Editing a minibinder against archaeal ribosomal protein S17

The target was the archaeal 30S ribosomal protein S17.

Target sequence: MRGQILEGTVVSDKAERTVTVERSFYKFIRKYERYEKRKSKIKAHKPDCIEVRVGDTVKIAECRPLSKTKNFVVVEVKGEE

Starting binder: SRREIRRLIRRLKQAERRDEILEIAERLRDVAPSEMMVEALIFLQNNVAWAESDAEVRAIRDEYAQYIEDLLEAQ

The two are predicted to dock like this:
């Protein structure tokens, strides 16, 4: 299955219906033969039915097909009541 | 195969256009041997797709192409 589901923290919601989600991943450093934690940002669309705020932990799901402007959509806000 | 993956990485390192990089990355995801490589390719694709300049695209390409190659050889 191509669609990936990733978790991350919302760090920006300034663009219309778009959030920036920050996620850590581990990068292998061959020189030291170990993994190093790195952070990267992924832009995702925010559907109207889900309220998302900066600081929320969210799940984002990959959409098809790949395009210049969209690849991920928020599907869940974690830790909400 | 590893030979096909190495060929695709070589092509990735030489690609200049955004759409070319995205296509090569997609092909690499089809043959990636690990979830770590798939995730690295996902970050590459998303960051390149949203990059605002050619210089930014090349910087992202260079960082991730090296990382993906390191992952392949470390297996």

Every structure and binding outcome here came from prediction, not measurement.

The first round changed the binder's valine 38 to arginine in helix 3 and tyrosine 67 to asparagine in helix 4. Against the starting design, the variant won on predicted affinity and became the parent. Arg38 gave up valine's contact with target Gln4, while Asn67 kept target Lys27 but lost Phe25 and a hydrogen bond to the Tyr26 backbone. Elsewhere, binder Trp50, Asp70 and Leu71 gained packing against target Thr18, Arg30 and Tyr35, respectively, so the benefit may have come from how the binder settled.

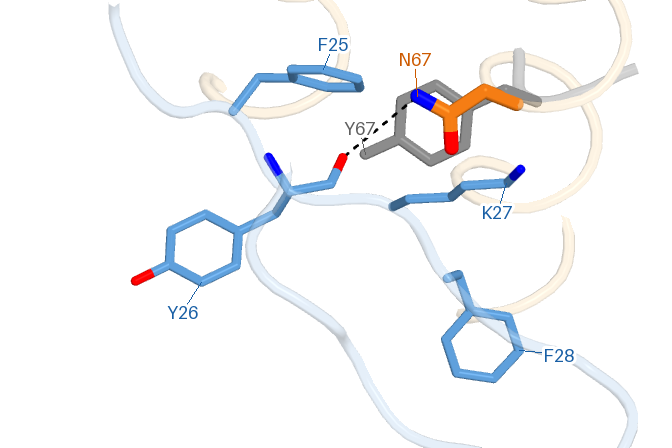
Tyrosine 67 to asparagine, with the old side chain gray, the new one orange, and target Phe25, Tyr26, Lys27 and Phe28 blue. These views use one predicted model apiece and draw its polar contacts as dashes; only those that persist from model to model count as bonds in the text.

Round two changed phenylalanine 43 to aspartate and tryptophan 50 to glutamine, both in helix 3. Binding-wise, the variant was predicted to be severely impaired. Phe43 had lain across target Arg23, Phe25, Ser40 and Ile42, and Trp50 against target Thr18, Lys43 and Lys70. No reliable complex emerged, probably because smaller polar groups could not replace the broad surface of one or both aromatics.

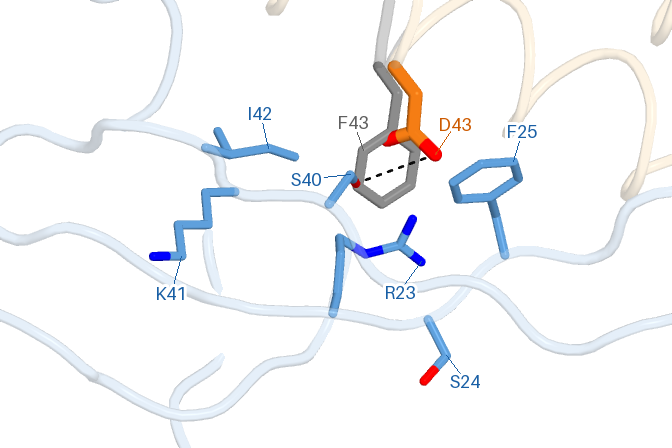
Phenylalanine 43 to aspartate, beside target Arg23, Phe25, Ser40 and Ile42.

Round three changed asparagine 47 to glutamine in helix 3. Predicted affinity increased, and the edit was kept. Gln47 preserved the hydrogen bond to the backbone of target Lys41 and added one to Ser40. The extra methylene plausibly let the amide reach both partners.

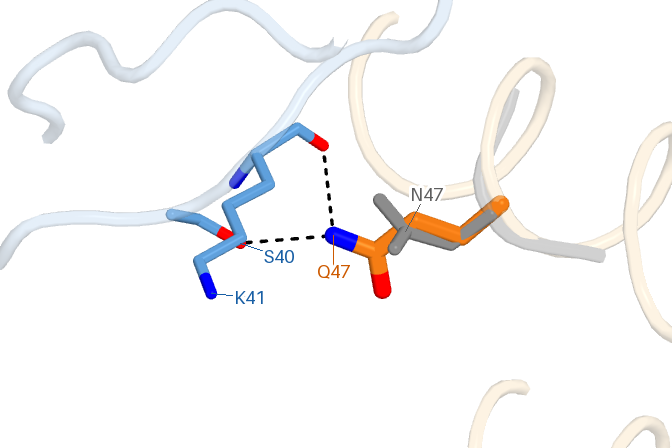
Asparagine 47 to glutamine, with target Ser40 and Lys41.

In round four, leucine 22 to aspartate in helix 2 and isoleucine 42 to leucine in helix 3 were together expected to weaken binding greatly, and the parent stayed. Leu22 had only grazed target Ser67, whereas Ile42 had rested on target Gln4 and Phe72. The variant could not be placed with confidence. Altered branching at 42 might have spoiled the fit, or a charge at 22 might have unsettled helix 2.

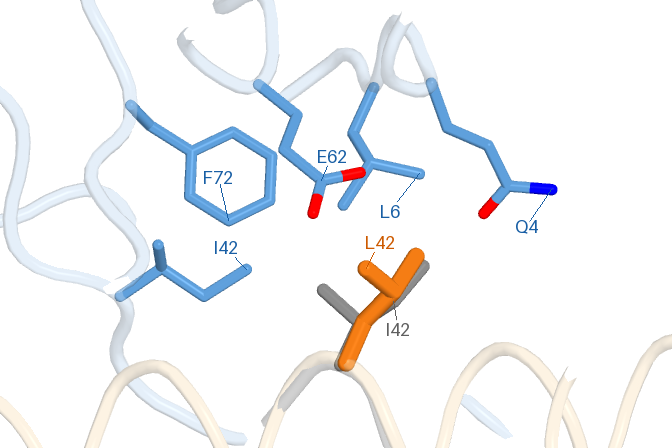
Isoleucine 42 to leucine, near target Gln4, Leu6 and Phe72.

Round five paired arginine 29 to lysine in helix 2 with tryptophan 50 to asparagine. Against the parent, it lost heavily on predicted affinity. Arg29 had formed a salt bridge with target Glu62 while lying near the like-charged Arg64. Since lysine retained the charge, losing the tryptophan ring seemed the likelier cause, though there was no dependable bound model to check.

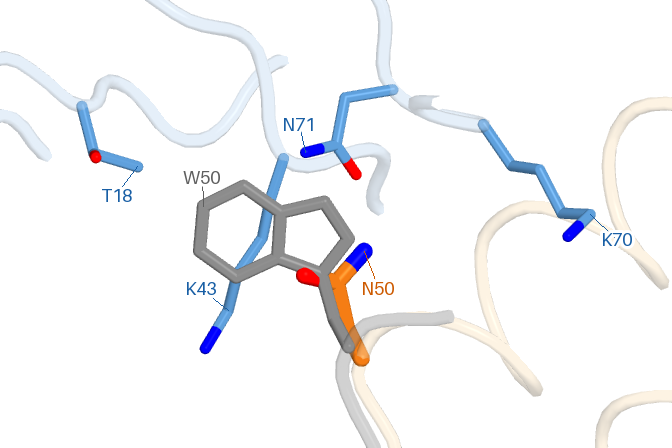
Tryptophan 50 to asparagine, among target Thr18, Lys43, Lys70 and Asn71.

Round six changed only leucine 71 to isoleucine in helix 4. Modelled binding was badly impaired, and the edit was dropped. Leucine had sat against target Tyr35, but isoleucine merely brushed it and Phe28. Over in helix 3, binder Phe43 and Gln47 both lost their contacts with target Lys41. Moving the branch closer to the backbone apparently disturbed the fit well beyond the edited site.

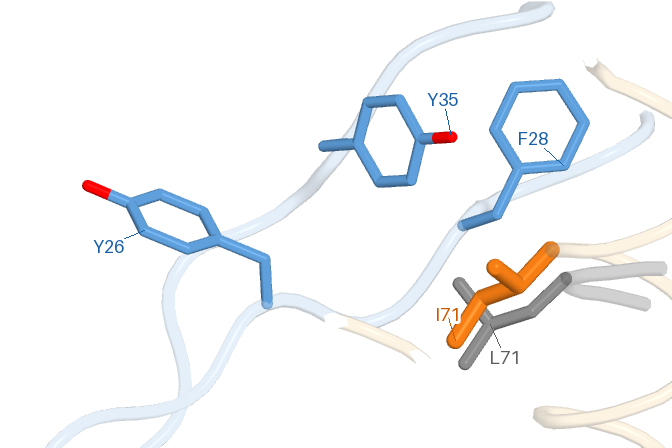
Leucine 71 to isoleucine, with target Tyr26, Phe28 and Tyr35.

Round seven combined glutamate 39 to aspartate and tryptophan 50 to glutamate in helix 3 with alanine 74 to glutamate in helix 4. Computed affinity fell sharply. Asp39 kept the salt bridge to target Arg23 and Glu74 still met target Phe28, but Glu50 hardly reached target Lys43 and Thr69. Binder Asn46 and Gln47 also lost their original hydrogen bonds to the target backbone. New contacts elsewhere evidently did not compensate, and position 50 was again the leading suspect.

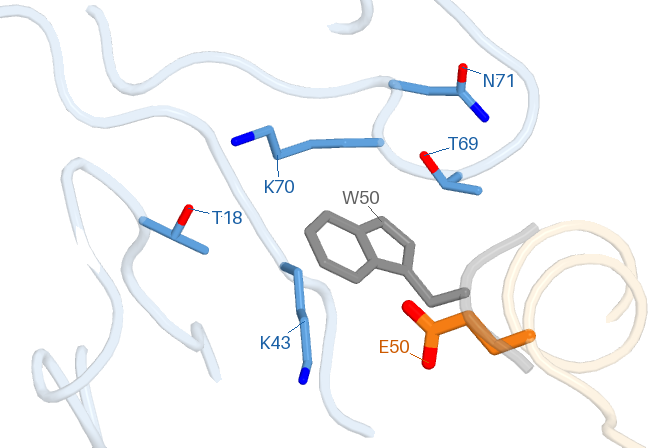
Tryptophan 50 to glutamate, near target Thr18, Lys43, Thr69 and Lys70.

In round eight, arginine 29 to serine was expected to leave binding about as it was, so the parent kept arginine. Serine made no lasting target contact, removing both the attraction to target Glu62 and the likely repulsion from Arg64. Binder Leu22, Glu26 and Gln45 picked up target Lys68, while Glu26 lost target Arg64 and binder Ile42 lost target Gln4. These changes seemed to cancel.

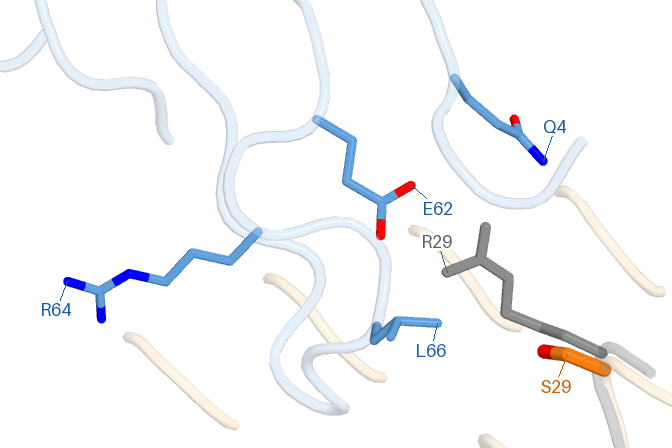
Arginine 29 to serine, with target Gln4, Glu62, Arg64 and Leu66.

Round nine changed alanine 40 to proline and alanine 49 to leucine, both in helix 3. The variant beat the parent on predicted affinity and replaced it. Where Ala49 had scarcely reached the target, Leu49 nestled against its Ser67, Lys68 and Asn71, and binder Asn46 gained a hydrogen bond to that same Asn71. Pro40 only skimmed target Phe25. Filling space at 49 was the readier explanation, especially as proline often strains a helix, but neither edit was tested alone.

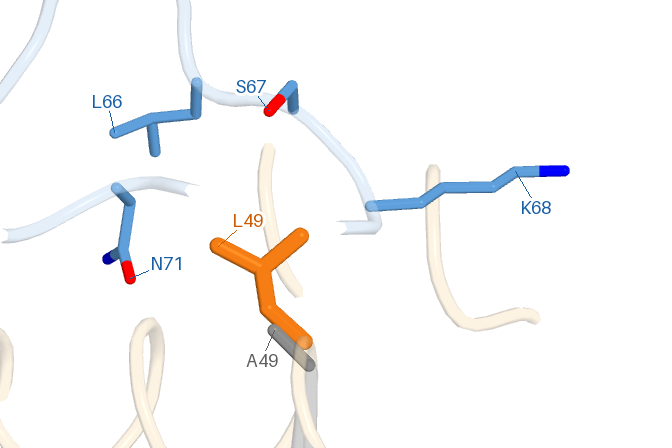
Alanine 49 to leucine, beside target Leu66, Ser67, Lys68 and Asn71.

Round ten changed methionine 36 to tryptophan and glutamine 45 to leucine in helix 3. Binding was predicted to be much poorer, and both were discarded. Trp36 still lay against target Tyr26 and Tyr35, Leu45 still met target Leu66, and binder Arg29 added a hydrogen bond to target Gln4. The contacts did not explain the loss.

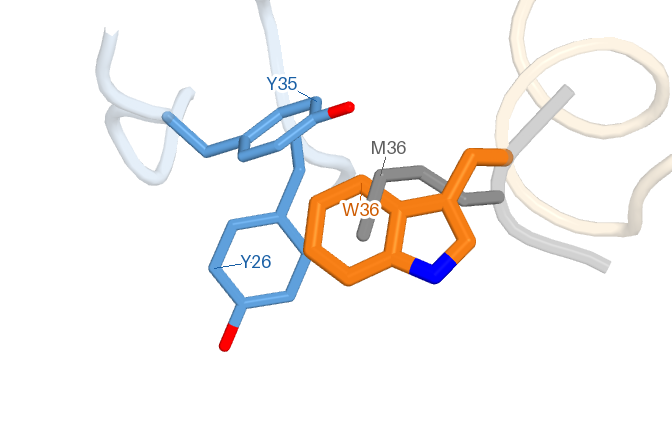
Methionine 36 to tryptophan, with target Tyr26 and Tyr35.

Round eleven combined glutamine 47 to methionine, tryptophan 50 to glutamate and, in helix 4, glutamate 69 to aspartate. Predicted affinity decreased steeply. Neither Met47 nor Glu50 held on to the target, and binder Asn46 lost its hydrogen bonds to target Lys43 and Asn71. Position 69 remained at the fringe of target Arg30. Methionine could not reproduce the amide's hydrogen bonds, nor glutamate the ring's packing, so both probably contributed.

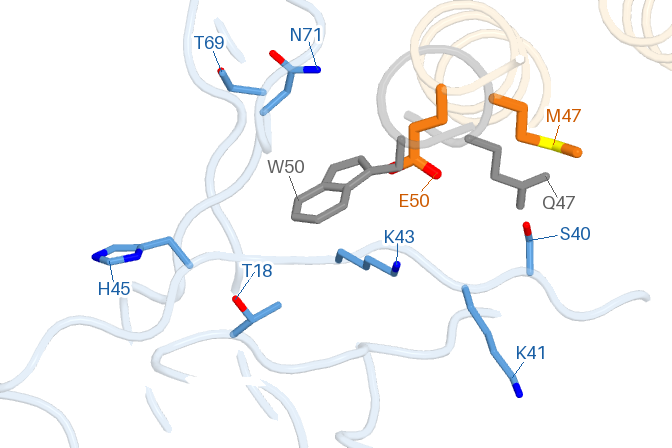
Tryptophan 50 to glutamate and glutamine 47 to methionine, near target Thr18, Ser40, Lys41 and Lys43.

In round twelve, arginine 29 to glutamate and, in helix 3, asparagine 46 to tyrosine were expected to weaken binding drastically. Asn46 had tucked against target Ile42 while hydrogen bonding to Asn71 and the Lys43 backbone. No convincing complex remained. A bulky ring probably fitted that polar site poorly, although Glu29 could also have been repelled by target Glu62.

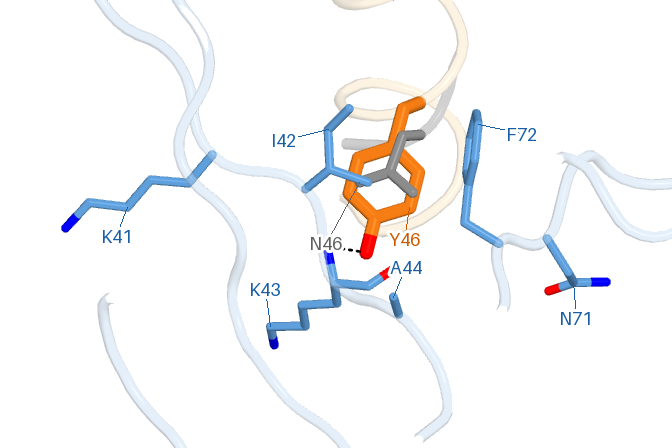
Asparagine 46 to tyrosine, among target Ile42, Lys43, Asn71 and Phe72.

Round thirteen changed asparagine 46 to glutamate and, in helix 4, aspartate 70 to histidine. Against the parent, the variant lost by a wide margin on computed affinity, and its placement was again uncertain. Glutamate was longer than asparagine and lacked its hydrogen bond donor, while histidine removed the negative charge that had paired with target Arg30. Either could have been responsible.

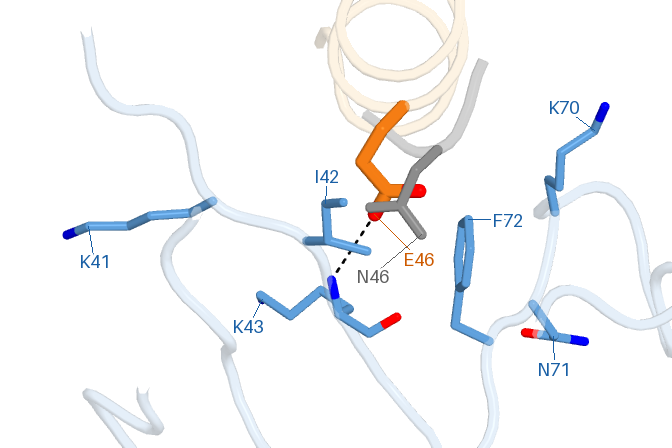
Asparagine 46 to glutamate, with target Lys41, Ile42, Lys43 and Asn71.

Round fourteen changed isoleucine 24 to leucine in helix 2. Modelled binding was essentially unchanged, and the edit was not carried forward. Neither side chain engaged the target steadily, which probably explained the tolerance. Binder Tyr64 gained contact with target Phe25, to no evident benefit.

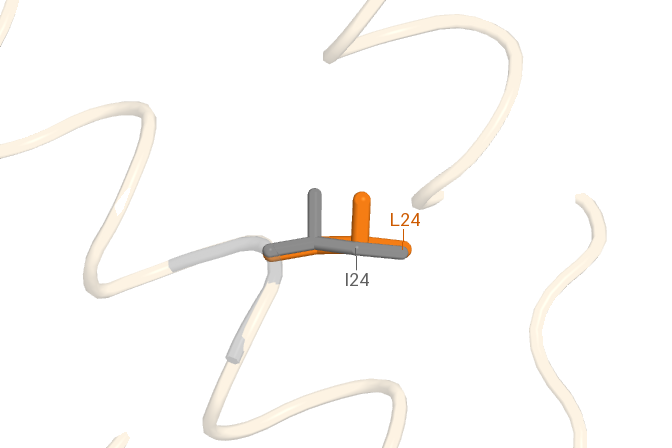
Isoleucine 24 to leucine, with no target residue near enough to draw.

Round fifteen changed glutamate 23 to aspartate in helix 2, glutamate 39 to methionine in helix 3 and glutamate 73 to aspartate in helix 4. Predicted affinity rose, and all three were kept. Met39 traded the salt bridge with target Arg23 for packing against that residue and Leu6, while binder Glu35 took over the charge pairing. Asp73 formed a salt bridge with target Arg30, which glutamate had only grazed, and position 23 stayed out of contact. The gain plausibly came from added packing at 39, the new pairing at 73, or both.

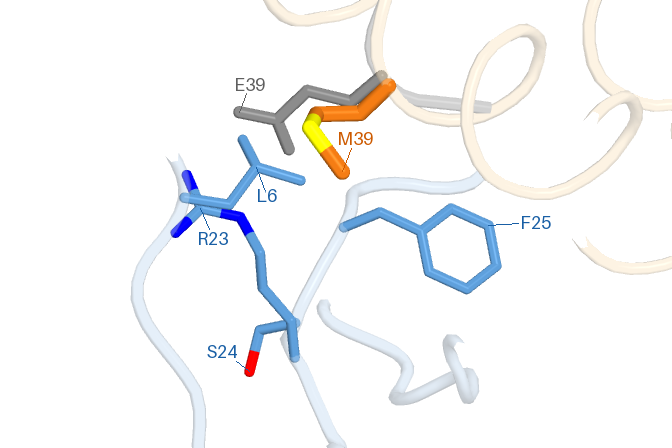
Glutamate 39 to methionine, beside target Leu6, Arg23 and Phe25.

In round sixteen, isoleucine 42 to valine, leucine 71 to methionine and alanine 74 to leucine were expected to weaken binding greatly, and the parent stood. The shorter Val42 kept target Phe72 but lost Gln4, and binder Met39 slipped off target Arg23. Met71 and Leu74 still met target Tyr35 and Phe28, respectively. Looser packing around 42 was one possible cause, though position 71 had already proved sensitive to shape.

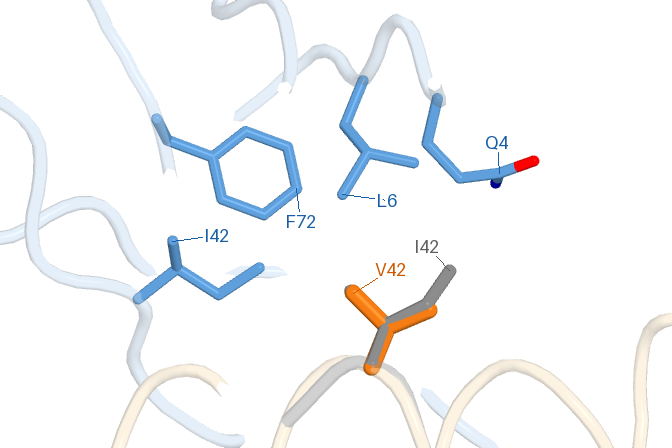
Isoleucine 42 to valine, near target Gln4, Leu6 and Phe72.

The best design overall came from round fifteen and was predicted to bind far better than the start. Its accumulated edits were Asp23, Arg38, Met39, Pro40, Gln47, Leu49, Asn67 and Asp73.

Final binder: SRREIRRLIRRLKQAERRDEILDIAERLRDVAPSEMMRMPLIFLQNQVLWAESDAEVRAIRDEYAQNIEDLLDAQ

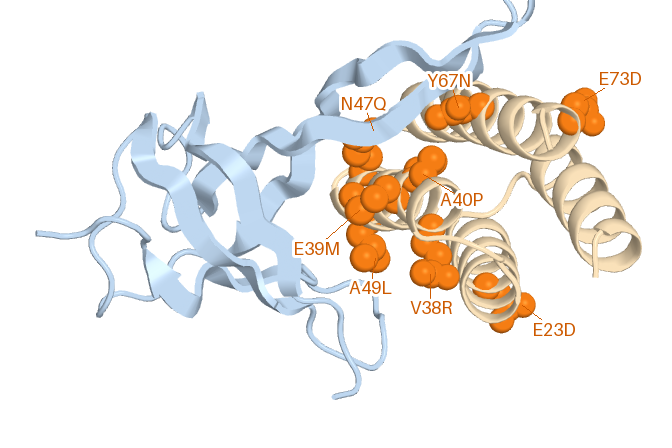
The final complex, with the target pale blue, the binder pale orange and the side chains that differ from the start as orange spheres.

The predictions favored a binder whose helix 3 combined broad nonpolar packing with well-placed amides. The packing came from aromatic Phe43 on the patch around target Phe25, Trp50 against target Thr18 and Lys43, and aliphatic Met39, Ile42 and Leu49 alongside. The amides, Asn46 and Gln47, bonded to the target backbone at Lys43 and Lys41 and to its Asn71 and Ser40. Helix 4 did best with leucine at 71 against target Tyr35 and aspartates at 70 and 73 facing target Arg30, while binder Glu35 paired with target Arg23.

Single edits gave the firmest guidance: the predictions preferred glutamine to asparagine at 47, strongly preferred leucine to isoleucine at 71, and tolerated Leu24 and Ser29. From combined edits only, they argued against smaller polar residues at 43 or 50, losing the amides at 46 or 47, reshaping binder Ile42, and pairing Trp36 with Leu45.